Researcher: The target is a cold-shock protein from Bacteroidota, possibly just one domain of it, and the site is a patch of strands and adjoining loops. The binder is an antibody Fv.

Target sequence: MIREGVVVFFNKLRGFGSICSNHEIFAFVARDVKGAIYTFNEVTFLVKETLSGKRAYEIKLLIRNLFAERK

Starting binder: VH: EVQLVESGGGVVQPGGSLRLSCVASGFTLRNHVMNWVRQAPGKGLEWVAFVFPKYNAEYYAESVRGRFTISRDDSKNTVFLQMDSLRPEDTAIYYCAKYERYIRGGSPSIYLEHWGQGTLVTVSS VL: QSALTQPASVSGSPGQSITISCTGTSSDVENYDHVSWYRQHPGEAPKAIIFDNSRRPSGISNRFSGSKFGNTASLTISGLQAEDEADYYCAAYRDIKGTLFGGGTKVTVL

Backbone model:
């Protein structure tokens, strides 16, 4: 099930970040990112259960990111 | 020219409520993360809350969590701060401020590029 | 326990250079790769003068410079002038905890 959210924090050098979707925070690691994303980008992602809770993976830039040109 | 104009400050008793407004001009609010930052008299700056354009993403300092609600109405280019259960320690100038994002290499720099002039909230008996 | 520590005050004579330090715990400054600095004249709103450790917003004099080494960020004001008398704050973005500000430094021009 594909979710949409916003990257609240992504540190590429240390390889981790978090995504917010519907008041919920999803941790992620850089290896689960497909392509380039940055803090405050909108993304699509999948959710998997881990021993420490829910995590985002298959993370991709949503084409209409926060820098999308106005009509 | 980017401008942020706060209003709604005033004098209230402890336990009271106020609603602050921040009207933006010179840009559309729609794609920006907006903040409230406060400064008690003679004290330093304290971040209060920020809100993303969507995804129900609002975040608060622990000192105000459960009492304050940040919201936005993008059609009016306005950010709000609903302040309930006010305490004397909430007395401060409240600034509206806009995050800017600068990307160079790894993680982006997130900083407060534009500030309003603030609105004074006084909580006293 | 996160804090950005600044000296309470720094003073200098006109024309001199002064430096304001901003030191976090070992994890705060290193965990926040990007420090910003704000100047606040009495009765006015803060104004961003440095972002991304060392970059200046448009309209900010090149007399203001910033650097970061390990846990310490520094703001240097060269050619000190009377209008530099103000409060100065360092800051870092902390994910869902928003922006952490230093305690502020009062700069006095003698």
């Amino acid at each position: 099930m594909i979710r949409e959210g916003v990257v609240v924090f992504f540190n590429k050098l240390r390889g981790f970040g978090s995504i917010c979707s519907n008041h919920e925070i999803f941790a992620f690691v850089a290896r689960d990112v497909k392509g380039a994303i940055y803090t405050f980008n909108e993304v699509t992602f999948l959710v998997k259960e881990t021993l420490s809770g829910k995590r985002a993976y298959e993370i991709k830039l949503l084409i209409r990111n926060l820098f999308a040109e106005r009509k | 020219e980017v401008q942020l104009v706060e209003s709604g400050g005033g004098v209230v008793q402890p336990g009271g409520s106020l609603r602050l407004s921040c009207v933006a001009s010179g840009f559309t609010l729609r794609n920006h993360v907006m903040n409230w930052v406060r400064q008690a008299p003679g004290k330093g700056l304290e971040w209060v809350a920020f809100v993303f354009p969507k995804y129900n993403a609002e975040y608060y300092a622990e000192s105000v969590r459960g009492r304050f609600t940040i919201s936005r109405d993008d059609s009016k280019n306005t950010v709000f701060l609903q302040m309930d259960s006010l305490r004397p320690e909430d007395t401060a100038i409240y600034y509206c401020a806009k995050y800017e994002r600068y990307i160079r290499g790894g993680s982006p720099s997130i900083y407060l590029e534009h500030w309003g002039q603030g609105t004074l909230v006084t909580v006293s008996s | 326990q996160s804090a950005l520590t600044q000296p309470a005050s720094v003073s200098g004579s006109p024309g001199q250079s002064i430096t304001i330090s901003c030191t976090g715990t070992s994890s705060d400054v290193e965990n926040y790769d990007h420090v910003s600095w704000y100047r606040q004249h009495p009765g006015e709103a803060p104004k961003a003068i440095i972002f991304d450790n060392s970059r200046r917003p448009s309209g900010i004099s090149n007399r203001f410079s910033g650097s970061k080494f390990g846990n310490t960020a520094s703001l240097t004001i060269s050619g000190l002038q009377a209008e530099d008398e103000a409060d100065y704050y360092c800051a870092a973005y902390r994910d869902i905890k928003g922006t952490l500000f230093g305690g502020g430094t009062k700069v006095t021009v003698l």

How do they meet?

Modeller: Every structure and outcome here is a prediction, with no measured affinity behind it. HC and LC mark the binder's heavy and light chains, each numbered sequentially. HC CDR-H2 lies against target V6, N22, H23 and E42, HC CDR-H3 covers target Y38 to F40, and LC CDR-L3 reaches target V8 and F9. Each mutant is compared with the parent sequence, the best design so far.

Researcher: Assuming the HC K54R mutant were built, would it beat the parent sequence at binding?

Modeller: Probably not; they're predicted to be even. Arginine, like lysine, forms a salt bridge with target E42 while sitting near the positive target R64, so the balance of charges looks unchanged. Lysine stays.

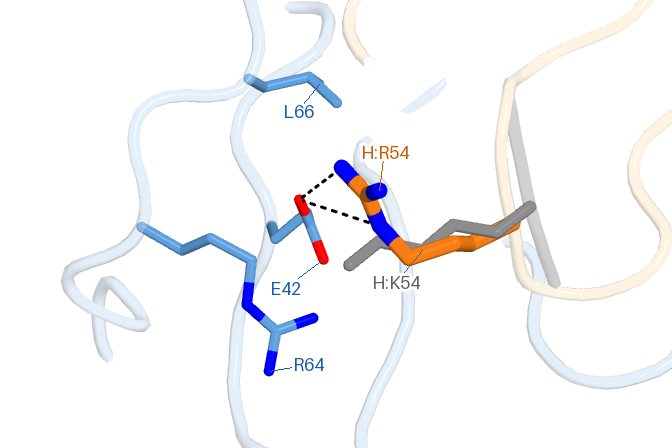
HC K54R is shown with target E42, R64 and L66, with the old side chain gray, the new one orange and target residues blue. These views use one predicted model apiece and draw its polar contacts as dashes; only those that persist from model to model count as bonds in the text.

Researcher: True or false: with HC Y55S, the binder no longer binds as well as the parent sequence.

Modeller: True, it's predicted to bind far less well. The tyrosine rests against target E4, G5, V6 and E42, hydrogen bonds to that glutamate, and pairs its backbone with target N22. Serine yields no reliable placement of the binder, suggesting that the large ring helps anchor this loop.

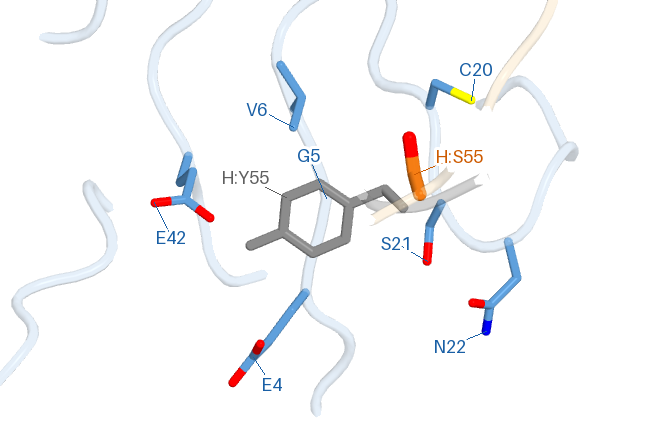
HC Y55S is shown with target E4, G5, V6, N22 and E42.

Researcher: Would you expect HC I110R together with LC I96E to help engage the target?

Modeller: Yes, the predicted gain is large, and both enter the parent sequence. HC R110 lies against target T39 and F40, as isoleucine does, while LC position 96 trades target V8 for F9. The binder shifts, bringing HC F50 onto target V8 and F40 and letting HC E58 hydrogen bond to target H23, though a few contacts elsewhere go. The new seating may explain the gain, but neither mutation can take the credit alone.

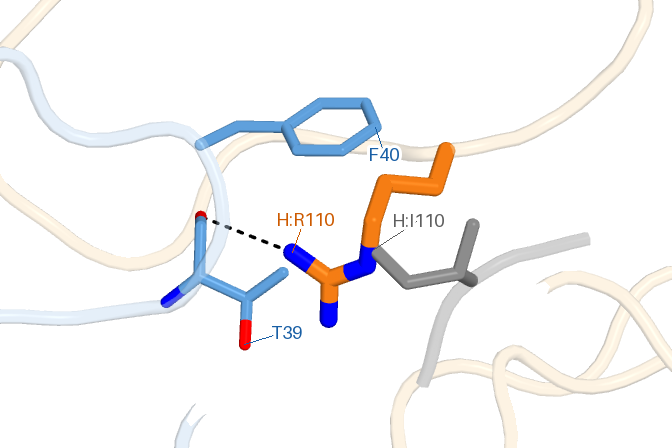
HC I110R is shown with target T39 and F40.

Researcher: If HC F52L were built, would it outdo this parent sequence?

Modeller: Probably not; it's predicted to fall far short. Leucine still touches target V6 and F40, but nearby HC F50 loses target V8 and F40. The flat phenyl ring may organize this hydrophobic patch in a way a branched side chain can't.

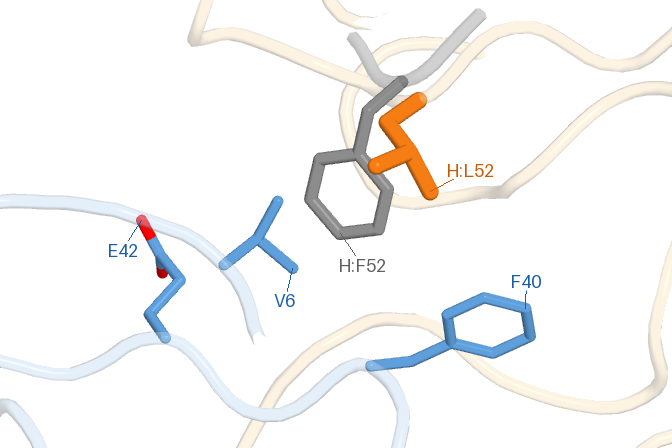
HC F52L is shown with target V6, F40 and E42.

Researcher: True or false: HC S107G weakens binding.

Modeller: True, and by a large predicted margin. Serine rests on target Y38, which glycine only grazes, and HC R104 loses its salt bridge with target E69. Glycine's flexibility may loosen the loop.

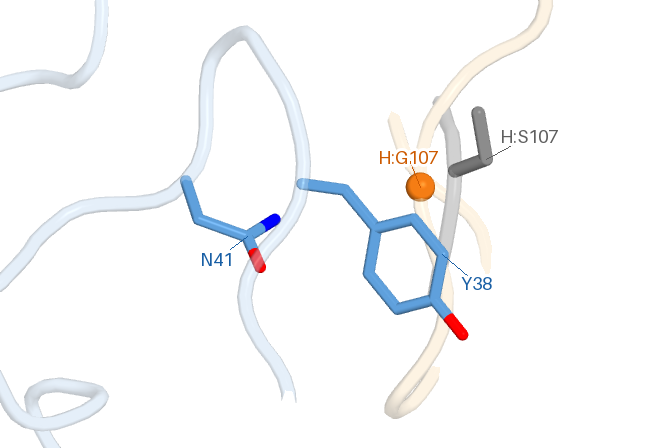
HC S107G is shown with target Y38 and N41.

Researcher: Would you expect HC Y59T to help?

Modeller: No, it's expected to hinder engagement. Tyrosine spans target V8 and I25, whereas threonine makes no lasting contact. It is probably too short to cover those hydrophobic side chains.

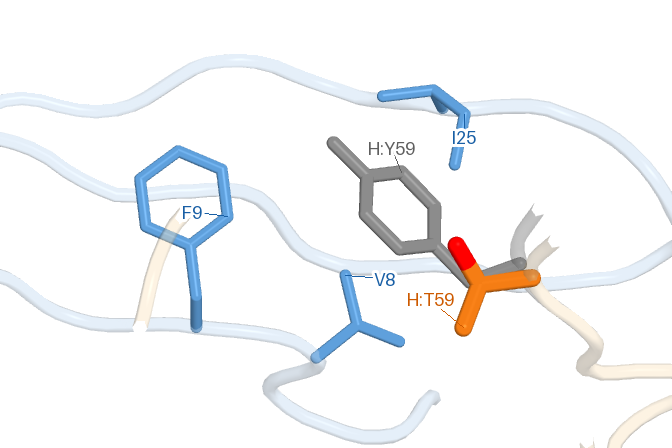
HC Y59T is shown with target V8, F9 and I25.

Researcher: Assuming HC K54I were made, would it beat the parent sequence?

Modeller: Probably not; the prediction is a tie, so lysine stays. Isoleucine leans on target E42 without a salt bridge, but also removes a positive charge near target R64. Losing both an attraction and a repulsion may roughly cancel out.

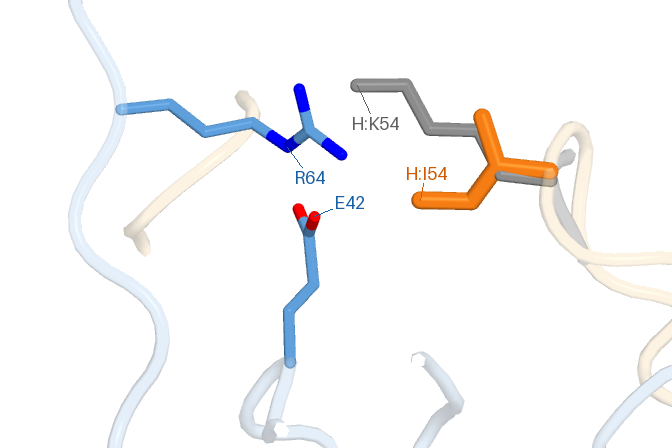
HC K54I is shown with target E42 and R64.

Researcher: True or false: with HC P108R, binding falls below that of the parent sequence.

Modeller: False; it's predicted to bind better, and the mutation is kept. Proline only brushes target T39, F40 and N41, and arginine finds no consistent partner in this mutant. Some contacts elsewhere disappear too, so the contacts don't explain the gain.

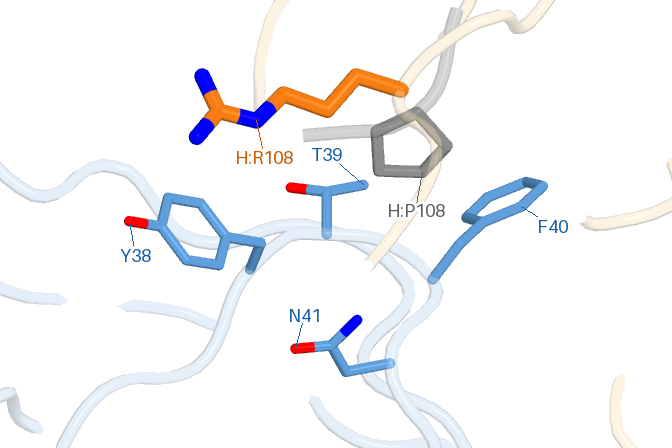
HC P108R is shown with target Y38, T39, F40 and N41.

Researcher: Should LC Y93H help the binder engage?

Modeller: No, it's predicted to hinder engagement severely. Tyrosine hydrogen bonds to the backbone of target V8 and sits against target T39 and F40. With histidine, no dependable arrangement of the complex emerges. The shorter, more polar ring probably can't bridge those two parts of the site.

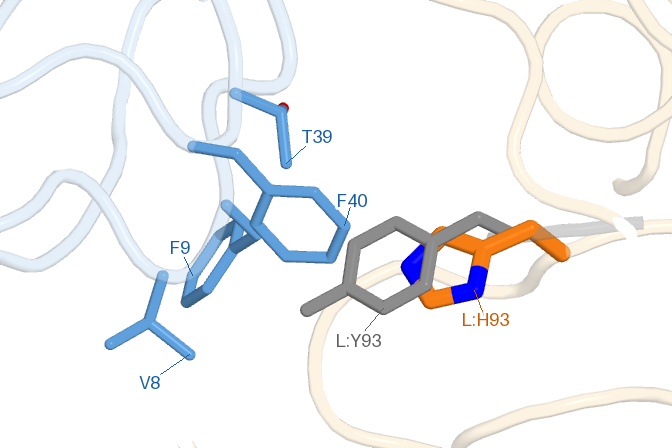
LC Y93H is shown with target V8, F9, T39 and F40.

Researcher: Would a mutant carrying HC F52Y and HC R110V bind better than the parent sequence?

Modeller: Probably not; its computed binding is far worse. In the parent sequence, HC F52 touches target V6, and HC R110 touches target T39 and F40. The mutant can't be placed with confidence. An added hydroxyl might disturb the hydrophobic patch, or valine might lack reach, but the effects can't be separated.

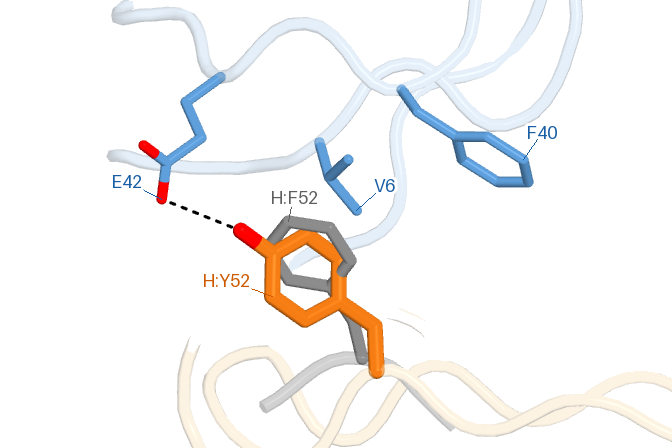
HC F52Y is shown with target V6, F40 and E42.

Researcher: True or false: HC Y99L with HC R101Y binds less well than the parent sequence.

Modeller: True, modelled binding is weaker. Leucine keeps the contact with target F40. HC R101 has no stable partner, and its replacement only skims target F40, E42 and R70. The binder shifts and HC CDR-H2 loses contacts with target N22, H23 and I25, which may be the cost. Neither mutation is tested alone.

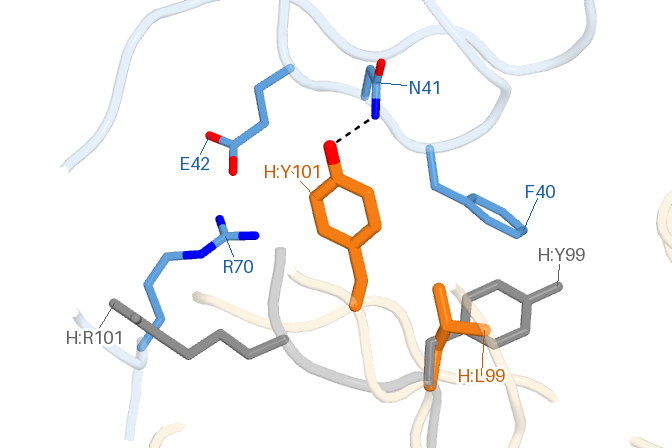
HC Y99L and HC R101Y are shown with target F40, N41, E42 and R70, with the old binder laid onto the new pose.

Researcher: Would you expect HC R101K to help?

Modeller: No, predicted engagement seems unaffected. Neither side chain holds on to the target, and the charge is conserved, so there is probably little to gain or lose. Arginine stays.

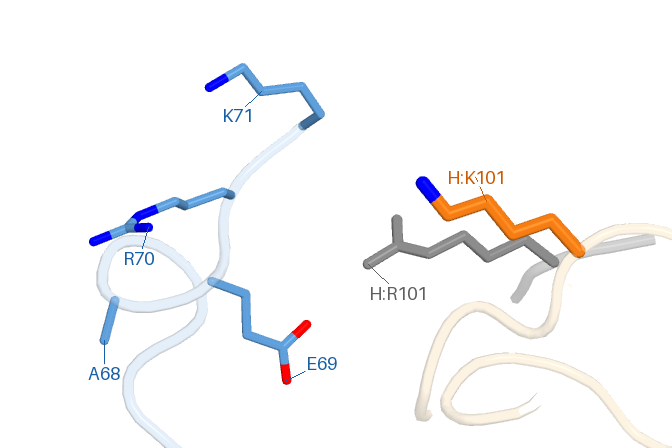
HC R101K is shown with target A68, E69, R70 and K71.

Researcher: If HC Y99V were built, would it beat the parent sequence?

Modeller: Probably not; they're predicted to be about level, and tyrosine stays. Valine gives up the ring's contact with target F40. That contact seems dispensable, perhaps because LC Y93 and HC R110 also cover the same residue.

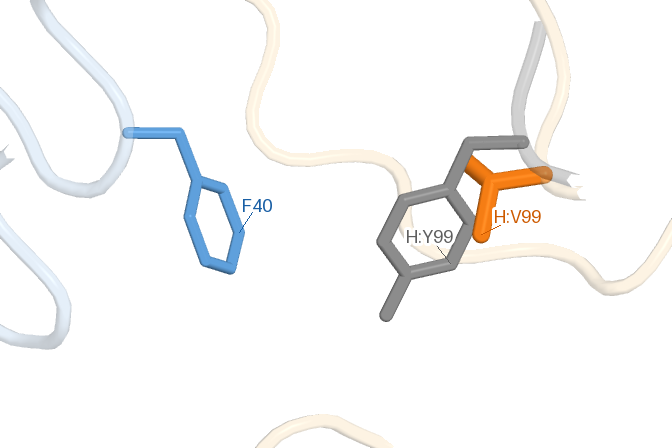
HC Y99V is shown with target F40.

Researcher: True or false: with HC F52V, the binder no longer matches the parent sequence.

Modeller: True, predicted binding is much weaker. Valine still reaches target V6, but the binder moves, and HC Y55 and HC N56 lose their backbone hydrogen bonds with target N22. As with leucine, the local contact survives while neighbours suffer, suggesting that phenylalanine supports the loop's position.

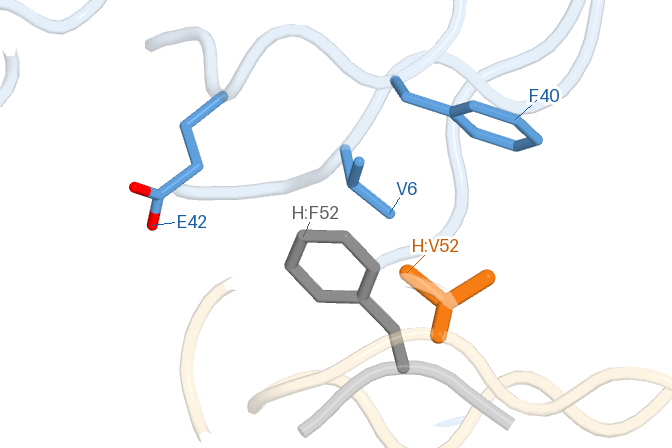
HC F52V is shown with target V6, F40 and E42.

Researcher: Would you expect HC Y59N to improve engagement?

Modeller: No, a large loss is predicted. Tyrosine here covers target V8, F9 and I25, while asparagine settles on nothing, and HC N56 loses its backbone pairing with target N22. Together with threonine, this suggests that small polar side chains suit this greasy surface poorly.

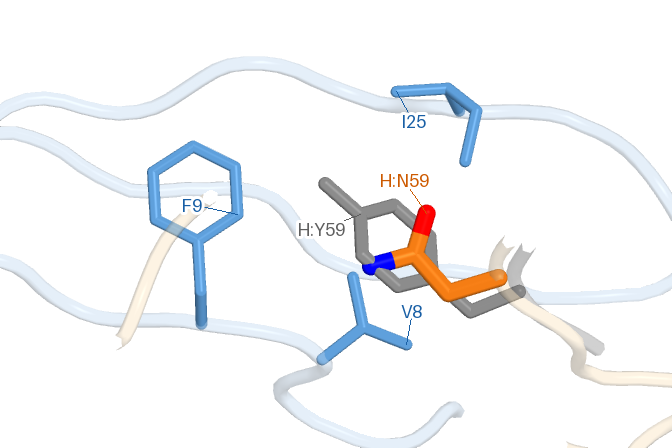
HC Y59N is shown with target V8, F9 and I25.

Researcher: Assuming LC R94A were built, would it beat the parent sequence?

Modeller: Most likely, yes; predicted binding improves, and the mutation is kept. Neither arginine nor alanine makes a lasting target contact, so the contacts offer no explanation. An indirect effect on the loop's shape or charge is possible.

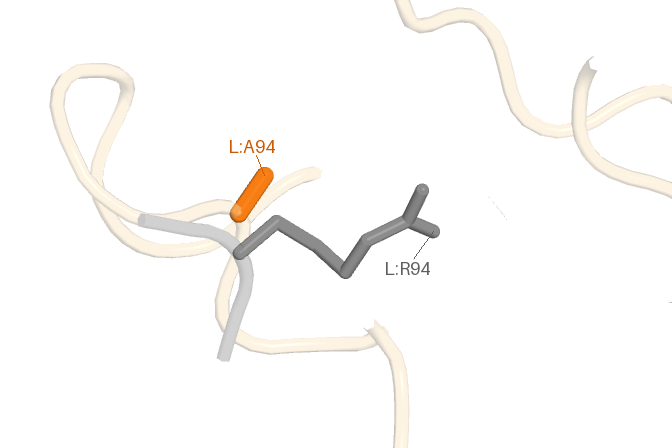
LC R94A is shown with no target residue close enough to be drawn.

Researcher: Which design is best overall?

Modeller: The one carrying HC P108R, HC I110R, LC R94A and LC I96E. It is predicted to bind far better than the start, with a confidently modelled interface.

Final binder: VH: EVQLVESGGGVVQPGGSLRLSCVASGFTLRNHVMNWVRQAPGKGLEWVAFVFPKYNAEYYAESVRGRFTISRDDSKNTVFLQMDSLRPEDTAIYYCAKYERYIRGGSRSRYLEHWGQGTLVTVSS VL: QSALTQPASVSGSPGQSITISCTGTSSDVENYDHVSWYRQHPGEAPKAIIFDNSRRPSGISNRFSGSKFGNTASLTISGLQAEDEADYYCAAYADEKGTLFGGGTKVTVL

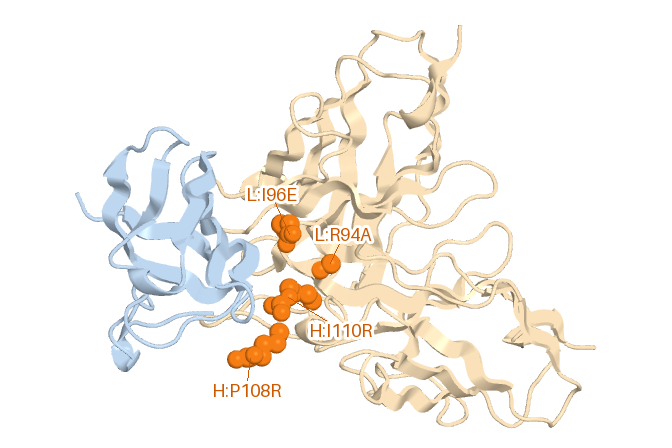
The final complex is shown with the target pale blue, the binder pale orange and side chains that differ from the start as orange spheres.

Researcher: What does this target want from a binder?

Modeller: The predictions favor aromatic side chains on its hydrophobic surface: HC F52 on target V6 and F40, HC Y59 on target V8 and I25, and HC Y55 and LC Y93, which combine packing with hydrogen bonds. They also favor serine over glycine at HC position 107, and appear to reward backbone pairing between HC CDR-H2 and target N22.

Around that core, they favor HC R110 with LC E96, supported only as a pair, plus HC R108 and LC A94. In the final model, HC R108 rests on target Y38 and LC E96 forms a salt bridge with target R14, though neither contact appears when those mutations first enter. HC positions 54, 99 and 101 tolerate the single mutations tried. Above all, the predictions argue against shrinking the four core aromatics, even when the replacement still touches the target.